Student: The target is a DHH family phosphoesterase from Corynebacterium: MTNVELIAQHILKAHHICVAGHERPDADAVGSVCALVLGLQQARCHAQGFIGQDAPIGASFMWLPGAHAINLATELPPCDLIITVDCAALSRLGALQKSIVEAKQPVIVLDHHATNHGFGDINLVDAQAESATSIVYDLCQALGVEITPDIAQCLYAGLVADTGGFR

The starting binder is: SEEERRNAMLSFYLREAKKVEKALKEVDEAEASGDGSEEIRRRKKILKFHKPLITIILKPLIAQQ

This is the structural model for those sequences.
């Protein structure tokens, strides 16, 4: 069983999932949060996305499906699973850092930064992955989630951002 | 308007599709000349993800024309 398949099994047991990206998010962070939330909702899981800051995320991200639903928050609501995406360290979680550190529920870390040493209970850190969105893509496949046009837009935004296009 | 948004998306992703097609041709040419470097394998891997995503996005946009 692959690490992504193991994480998918934990997700299927959860009822309320909080997905958190890093503060001052880039397209990989926004795309990853949106794609995963949309994918989890397709799998009939109650899932919400979060960014730990007061300031709005960049207006250019609002064309991405699901971006308007991202919660800007200083703490996470009650949930039974926390998933962080594209966060190289706890400090990147901004205002949500305390919620993650004090979490009683499982914390899953999905990231591609080589400097990420793992700060969750289950850590999928793949430095060979092109973007965090490519890890989310693999997770969607393991969940049996169909990659809809909306999910594809979110995944593509992160992939392009982190790879510098096709250069 | 919704139609304007759709047309902007169609235009954008058609351009992205052309970029991916060009990049794949460059990778194919490099491999044909014997370049099996990590850089070429990395580019090929990246394009493997780009192309399916663009196809999924474009298919309904084209079908509505």

Tutor: The structures, and the effect of each sequence change, are computed predictions rather than measurements.

Student: The first trial is M9L/K19L. In the binder's first helix, M9 grazes the target's Q153 and K19 lies against its F166. What is the impact on binding strength?

Tutor: Predicted binding is essentially unaffected, so the start remains the working design. L9 brushes the target's W63 and Q153, and L19 still meets F166, suggesting that lysine's charge matters little there.

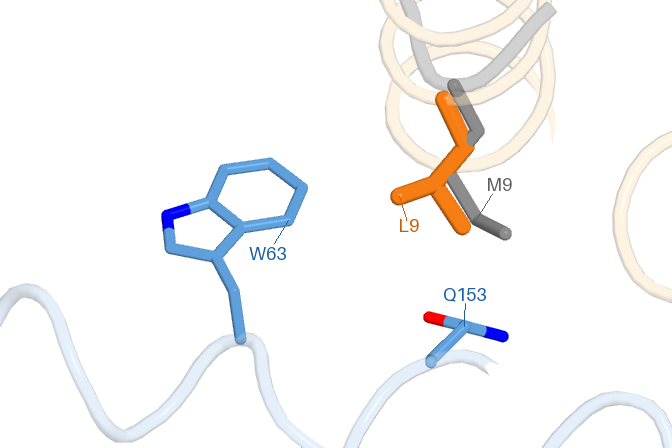
M9L beside target W63 and Q153, with the old side chain gray, the new one orange and target residues blue. The close-ups each come from a single predicted structure, whose polar contacts are dashed; the text goes by what most predictions agree on, which may be fewer bonds.

Student: What's the verdict on E16L/F49V? E16 hydrogen-bonds to the target's Y156, and F49, in the second helix, rests on its Y137.

Tutor: Unfavorable: weaker predicted binding. Both replacements keep those neighbors, but leucine cannot make the hydrogen bond and valine offers less surface. Either could be responsible.

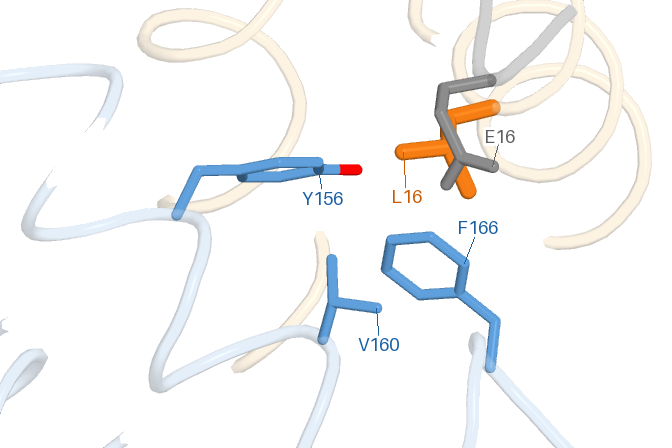
E16L with target Y156, V160 and F166.

Student: How does E16M/V20L stack up against the working design? E16 bonds to the target's Y156, and V20 touches its F166.

Tutor: Behind it, as modelled. M16 reaches both rings and L20 keeps F166, yet the added nonpolar contact apparently doesn't replace glutamate's hydrogen bond.

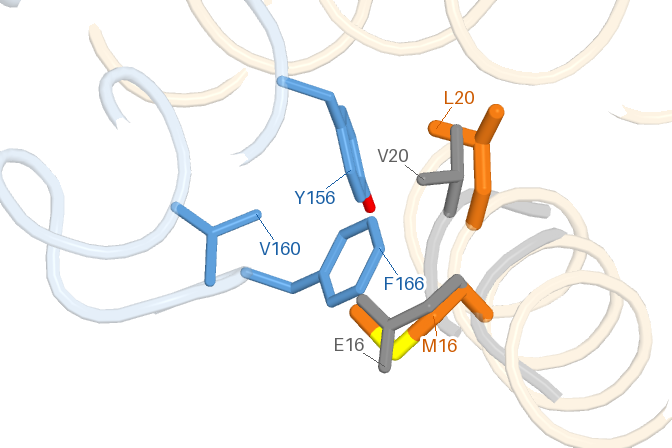
E16M/V20L with target Y156, V160 and F166.

Student: Is binding better after I56L/I57T? Late in the second helix, I56 covers the target's I147, P149 and A152, and I57 its A152 and Q153.

Tutor: No, it is predicted to be far worse. L56 loses P149 and T57 loses A152. This largely nonpolar patch probably needs close-fitting hydrophobic side chains.

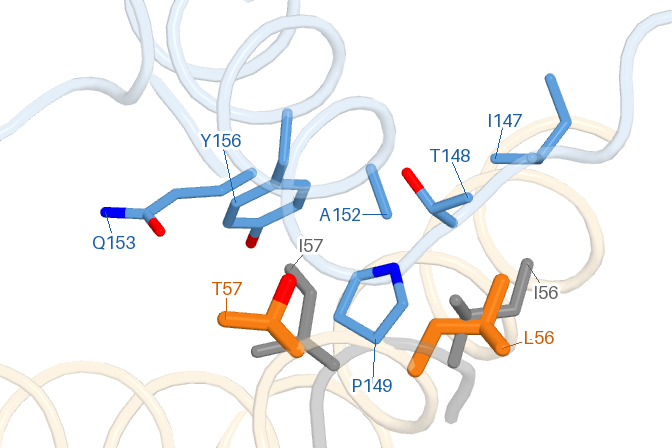
I56L/I57T with target I147, T148, P149, A152, Q153 and Y156.

Student: What does M9L/K19M do to binding? Again, M9 skims the target's Q153 and K19 touches its F166.

Tutor: The prediction hardly moves. L9 and M19 keep the same partners, so both positions seem tolerant of these nonpolar replacements.

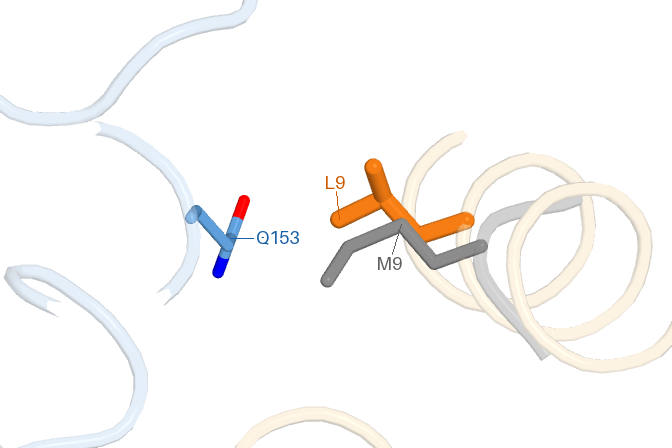
M9L with target Q153.

Student: And the verdict on M9T/R43W? M9 is just within reach of the target's Q153, while R43 hydrogen-bonds to the backbone of its F166.

Tutor: Strongly unfavorable in the prediction. T9 meets the target's W63, and W43 lies against F166 without the hydrogen bond. Losing that bond or adding a bulky ring may hurt, though T9 could share the blame.

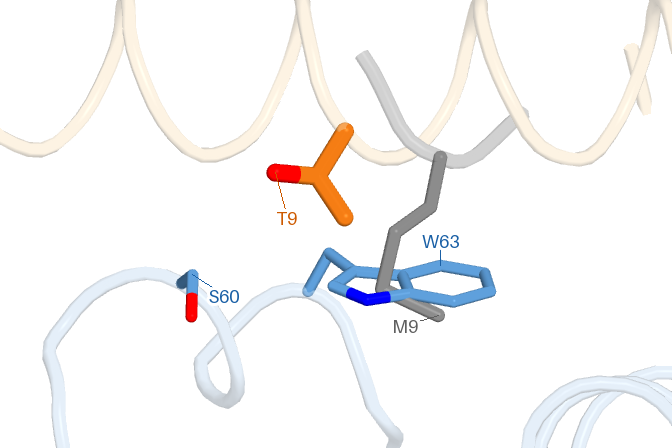
M9T with target S60 and W63, the old binder laid onto the new pose.

Student: Where does Y13L/H50P stand? Y13 touches the target's Q153 and Y156; H50 touches its Y156, L159 and F166.

Tutor: Far behind the working design in predicted binding. L13 has no stable contact, and P50 lets go of Y156. Proline also lacks the backbone NH that a helix needs, so it may distort the second helix.

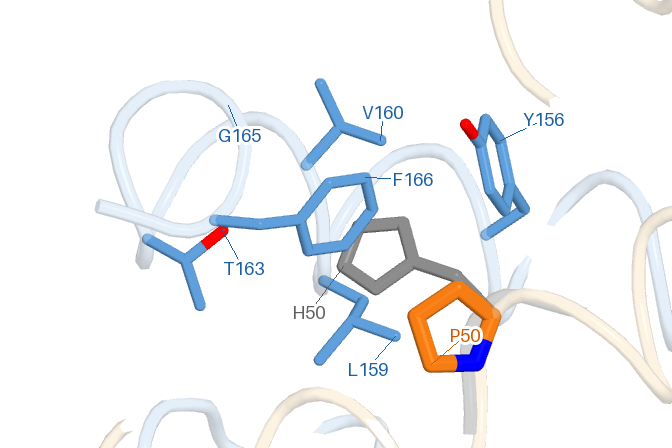
H50P with target Y156, L159, V160, T163, G165 and F166.

Student: Is binding better after I46T/F49L? I46 sits against the target's E130 and T163, and F49 against its Y137.

Tutor: Better, yes, by prediction, and this becomes the working design. T46 hydrogen-bonds to E130, L49 touches both Y137 and the target's L159, and the binder's L53 also reaches Y137. A hydroxyl plausibly suits the acidic neighbor, and leucine may fit more snugly, but their contributions aren't separated.

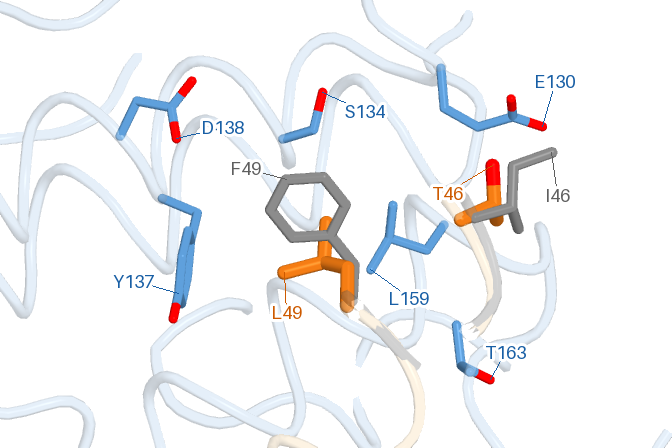
I46T/F49L with target E130, S134, Y137, D138, L159 and T163.

Student: What is the impact of A8M/L49G? A8 currently touches the target's F166, and L49 spans its Y137 and L159.

Tutor: Predicted binding strength decreases. Neither new residue holds a contact. Glycine removes the nonpolar side chain and tends to loosen helices, while methionine may not fit where alanine did.

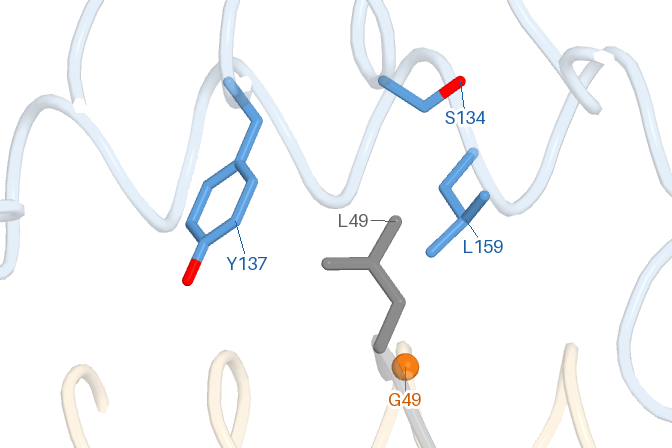
L49G with target S134, Y137 and L159.

Student: What's the verdict on T46I/L53D? T46 bonds to the target's E130, and L53 nestles among its Y137, A152, L155 and Y156.

Tutor: Very unfavorable for predicted binding, and the binder can't be placed reliably. Isoleucine at 46 was tolerated at the start, so the likelier cause is aspartate's charge in a hydrophobic pocket.

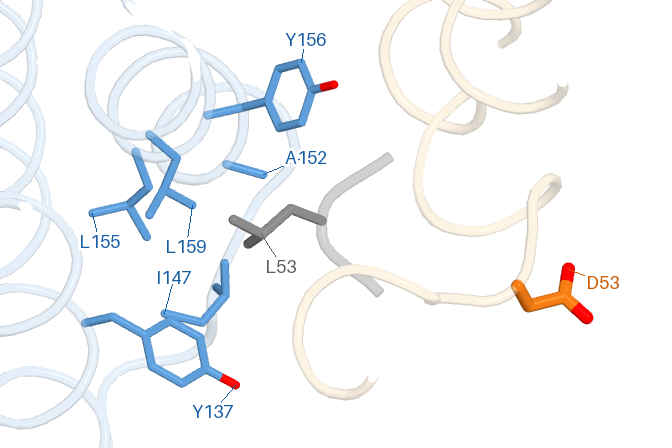
L53D with target Y137, I147, A152, L155, Y156 and L159, the variant laid onto the earlier design's pose.

Student: How does R5E/I54M compare? R5 lies against the target's W63 and hydrogen-bonds to its backbone; I54 touches the target's Y156.

Tutor: It is predicted to trail the working design. E5 and M54 keep those neighbors, but the hydrogen bond disappears, as does the binder's L53 contact with Y137. Glutamate cannot donate a hydrogen bond as arginine does, which may contribute.

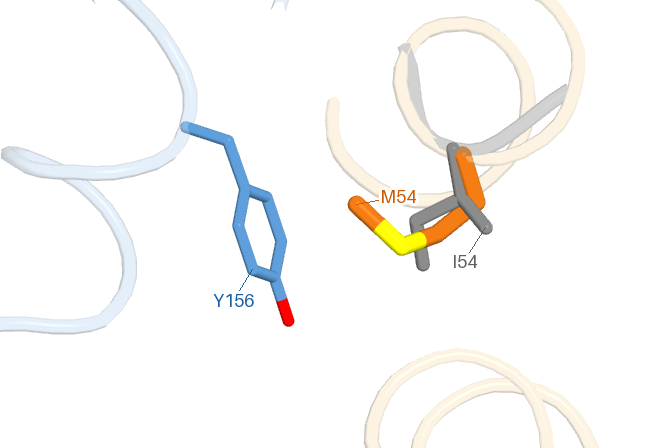
I54M with target Y156.

Student: Does T46K/P60W improve binding? T46 bonds to the target's E130, and P60 rests on its P149.

Tutor: No, the prediction is about unchanged. K46 touches E130 without the hydrogen bond, and W60 stays on P149. That bond may be dispensable, unless the two mutations offset each other.

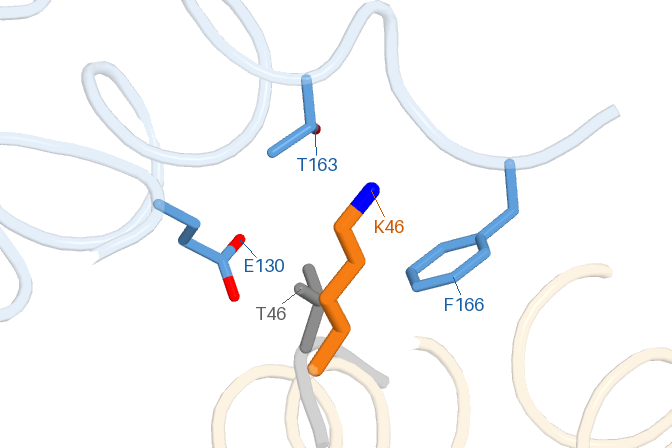
T46K with target E130, T163 and F166.

Student: How does A8V/E16I affect binding? A8 contacts the target's F166, and E16 bonds to its Y156.

Tutor: Modelled binding weakens. V8 makes no lasting contact, and I16 touches Y156 without bonding to it. That echoes the leucine and methionine variants at 16, although each had a second mutation.

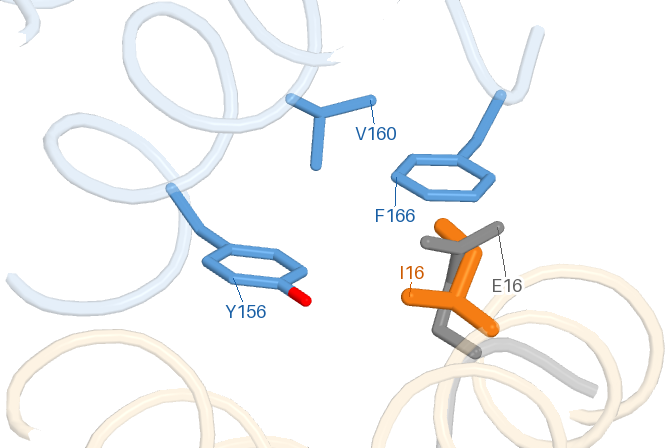
E16I with target Y156, V160 and F166.

Student: Your verdict on L53F/P60A? L53 occupies the target's Y137, A152, L155 and Y156 pocket, and P60 meets its P149.

Tutor: Indifferent: no real predicted change. F53 additionally reaches the target's I147 and L159, and A60 keeps P149. The pocket seems to accept a ring without clearly rewarding it.

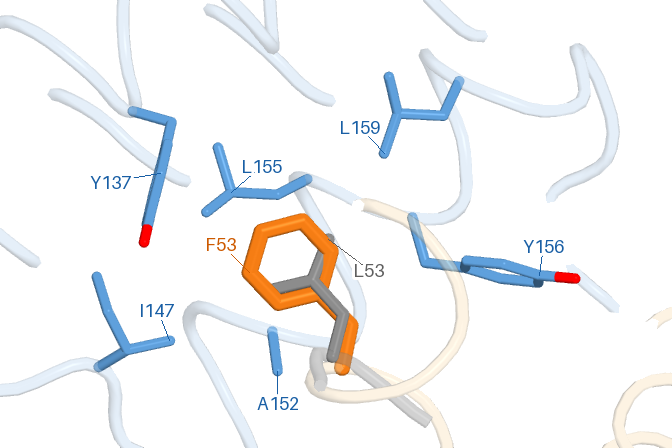
L53F with target Y137, I147, A152, L155, Y156 and L159.

Student: How does I57V/P60Y stack up? I57 touches the target's A152 and Q153, and P60 its P149.

Tutor: Ahead in the prediction, so it becomes the working design. V57 and Y60 keep the same partners, while the binder's A8 and M9 now reach the target's W63. Valine stays nonpolar, unlike the earlier threonine, and tyrosine rings often stack well on proline, but the local contacts alone don't explain the gain.

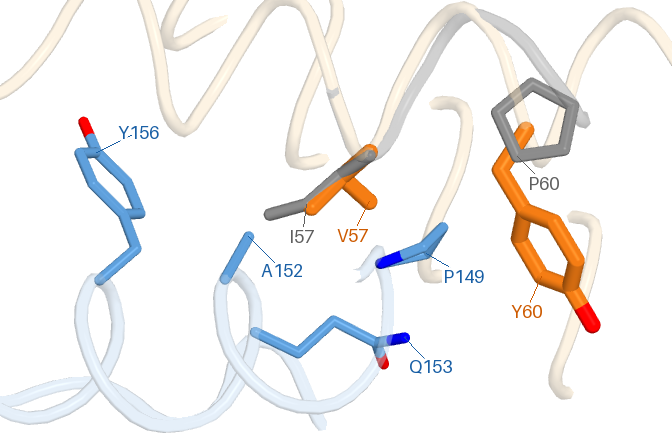
I57V/P60Y with target P149, A152, Q153 and Y156.

Student: Is binding better after H50Y/Y60I? H50 contacts the target's Y156 and L159, and Y60 its P149.

Tutor: No, it's expected to be much worse. I60 keeps P149, and Y50 adds the target's V160 and F166, plus hydrogen bonds to T163 and the G165 backbone. However, the binder's A8 and M9 lose W63, and its F12 loses the target's D162. The larger ring may displace the first helix.

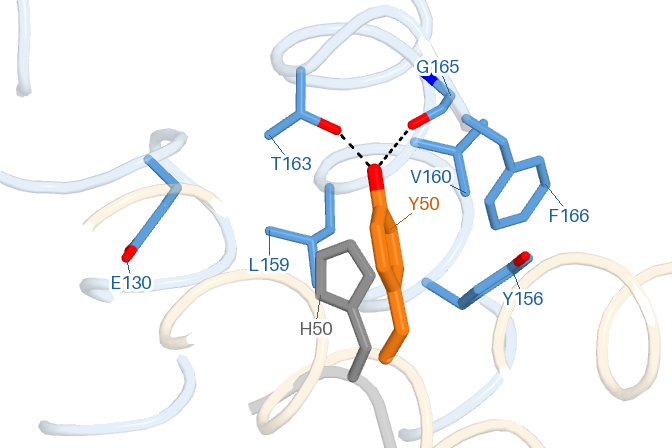
H50Y with target E130, Y156, L159, V160, T163, G165 and F166.

Student: What is the impact of E16L/L53A? E16 bonds to the target's Y156, and L53 fills the pocket beside it.

Tutor: Predicted binding drops sharply, leaving no trustworthy binding arrangement. E16L appeared earlier with a milder loss, so alanine leaving the pocket underfilled is probably the larger problem.

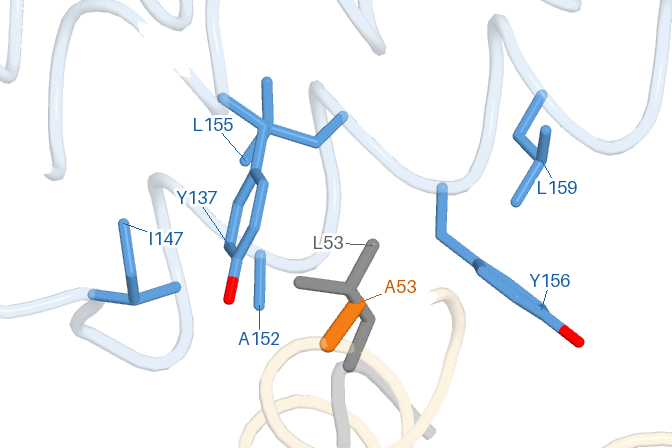
L53A with target Y137, I147, A152, L155, Y156 and L159.

Student: What's the verdict on H50F/I54L? Both old residues touch the target's Y156, and H50 also its L159.

Tutor: Unfavorable, as computed. L54 keeps Y156 and F50 adds the target's V160 and F166, but the first helix again loses W63 and D162. As with tyrosine, a bigger ring at 50 may gain local contacts at the expense of others.

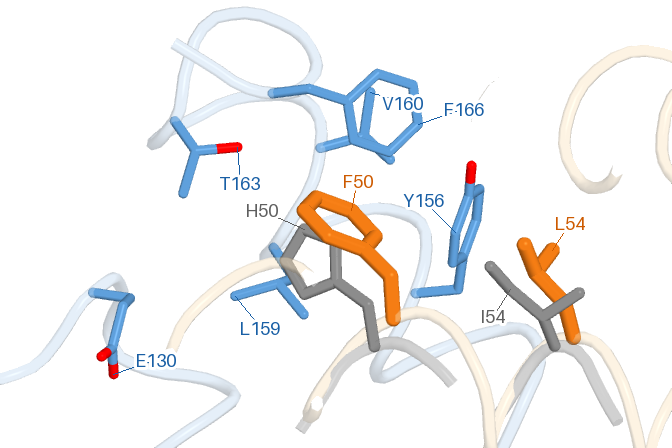
H50F/I54L with target E130, Y156, L159, V160, T163 and F166.

Student: How does F12Y/L53F compare with the working design? F12 touches the target's Y156, D162 and G164, and L53 sits in its Y137, A152, L155 and Y156 pocket.

Tutor: Behind it in predicted binding. F53 again adds I147 and L159, but Y12 keeps only Y156, and the binder's A8 and M9 leave W63. Since F53 was tolerated earlier, the extra hydroxyl at 12 is the likelier cause, though the background differs.

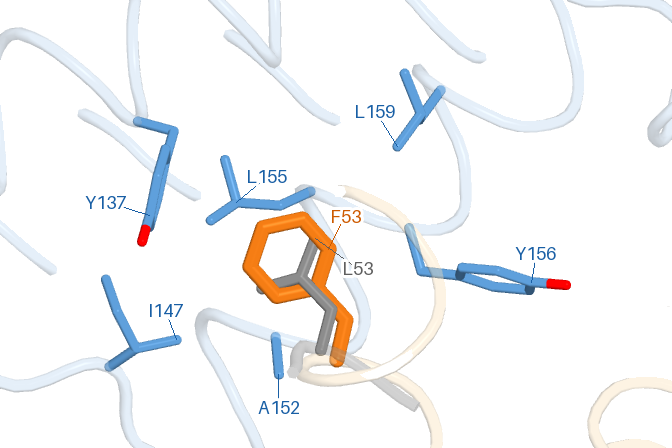
L53F with target Y137, I147, A152, L155, Y156 and L159.

Student: Which design comes out best overall?

Tutor: The one carrying I46T/F49L/I57V/P60Y, which has a confidently modelled interface and better predicted binding than the start: SEEERRNAMLSFYLREAKKVEKALKEVDEAEASGDGSEEIRRRKKTLKLHKPLITIVLKYLIAQQ

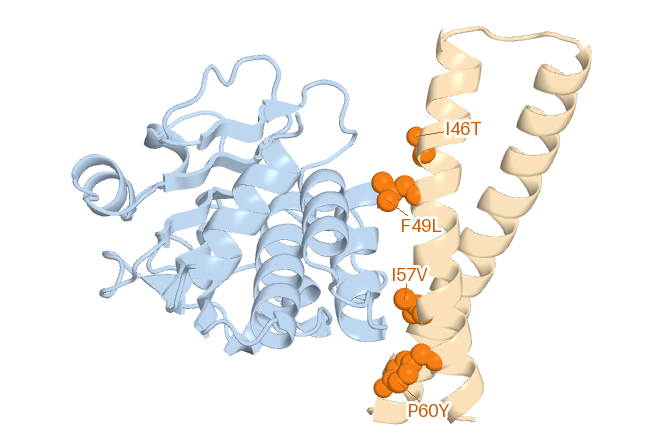
The final complex, with the target pale blue, the binder pale orange and side chains that differ from the start as orange spheres.

Student: What does this target want from a binder?

Tutor: The predictions favor two helices gathered around the target's Y156. In the binder's second helix, position 53 needs a substantial hydrophobic side chain, leucine or possibly phenylalanine. L49, I54, I56 and V57 extend that nonpolar face, H50 touches the target's Y156 and L159, T46 sits by its E130, and Y60 covers its P149.

In the first helix, they favor glutamate at 16 to hydrogen-bond with Y156, F12 and Y13 against that same ring, and R5 and a small A8 beside the target's W63.

They argue against charge or a tiny side chain at 53, nonpolar replacements at 16, glycine or valine at 49, and proline or larger rings at 50. Because the mutations came in pairs, each preference is an inference, and extra contacts at one position can accompany weaker predicted binding overall.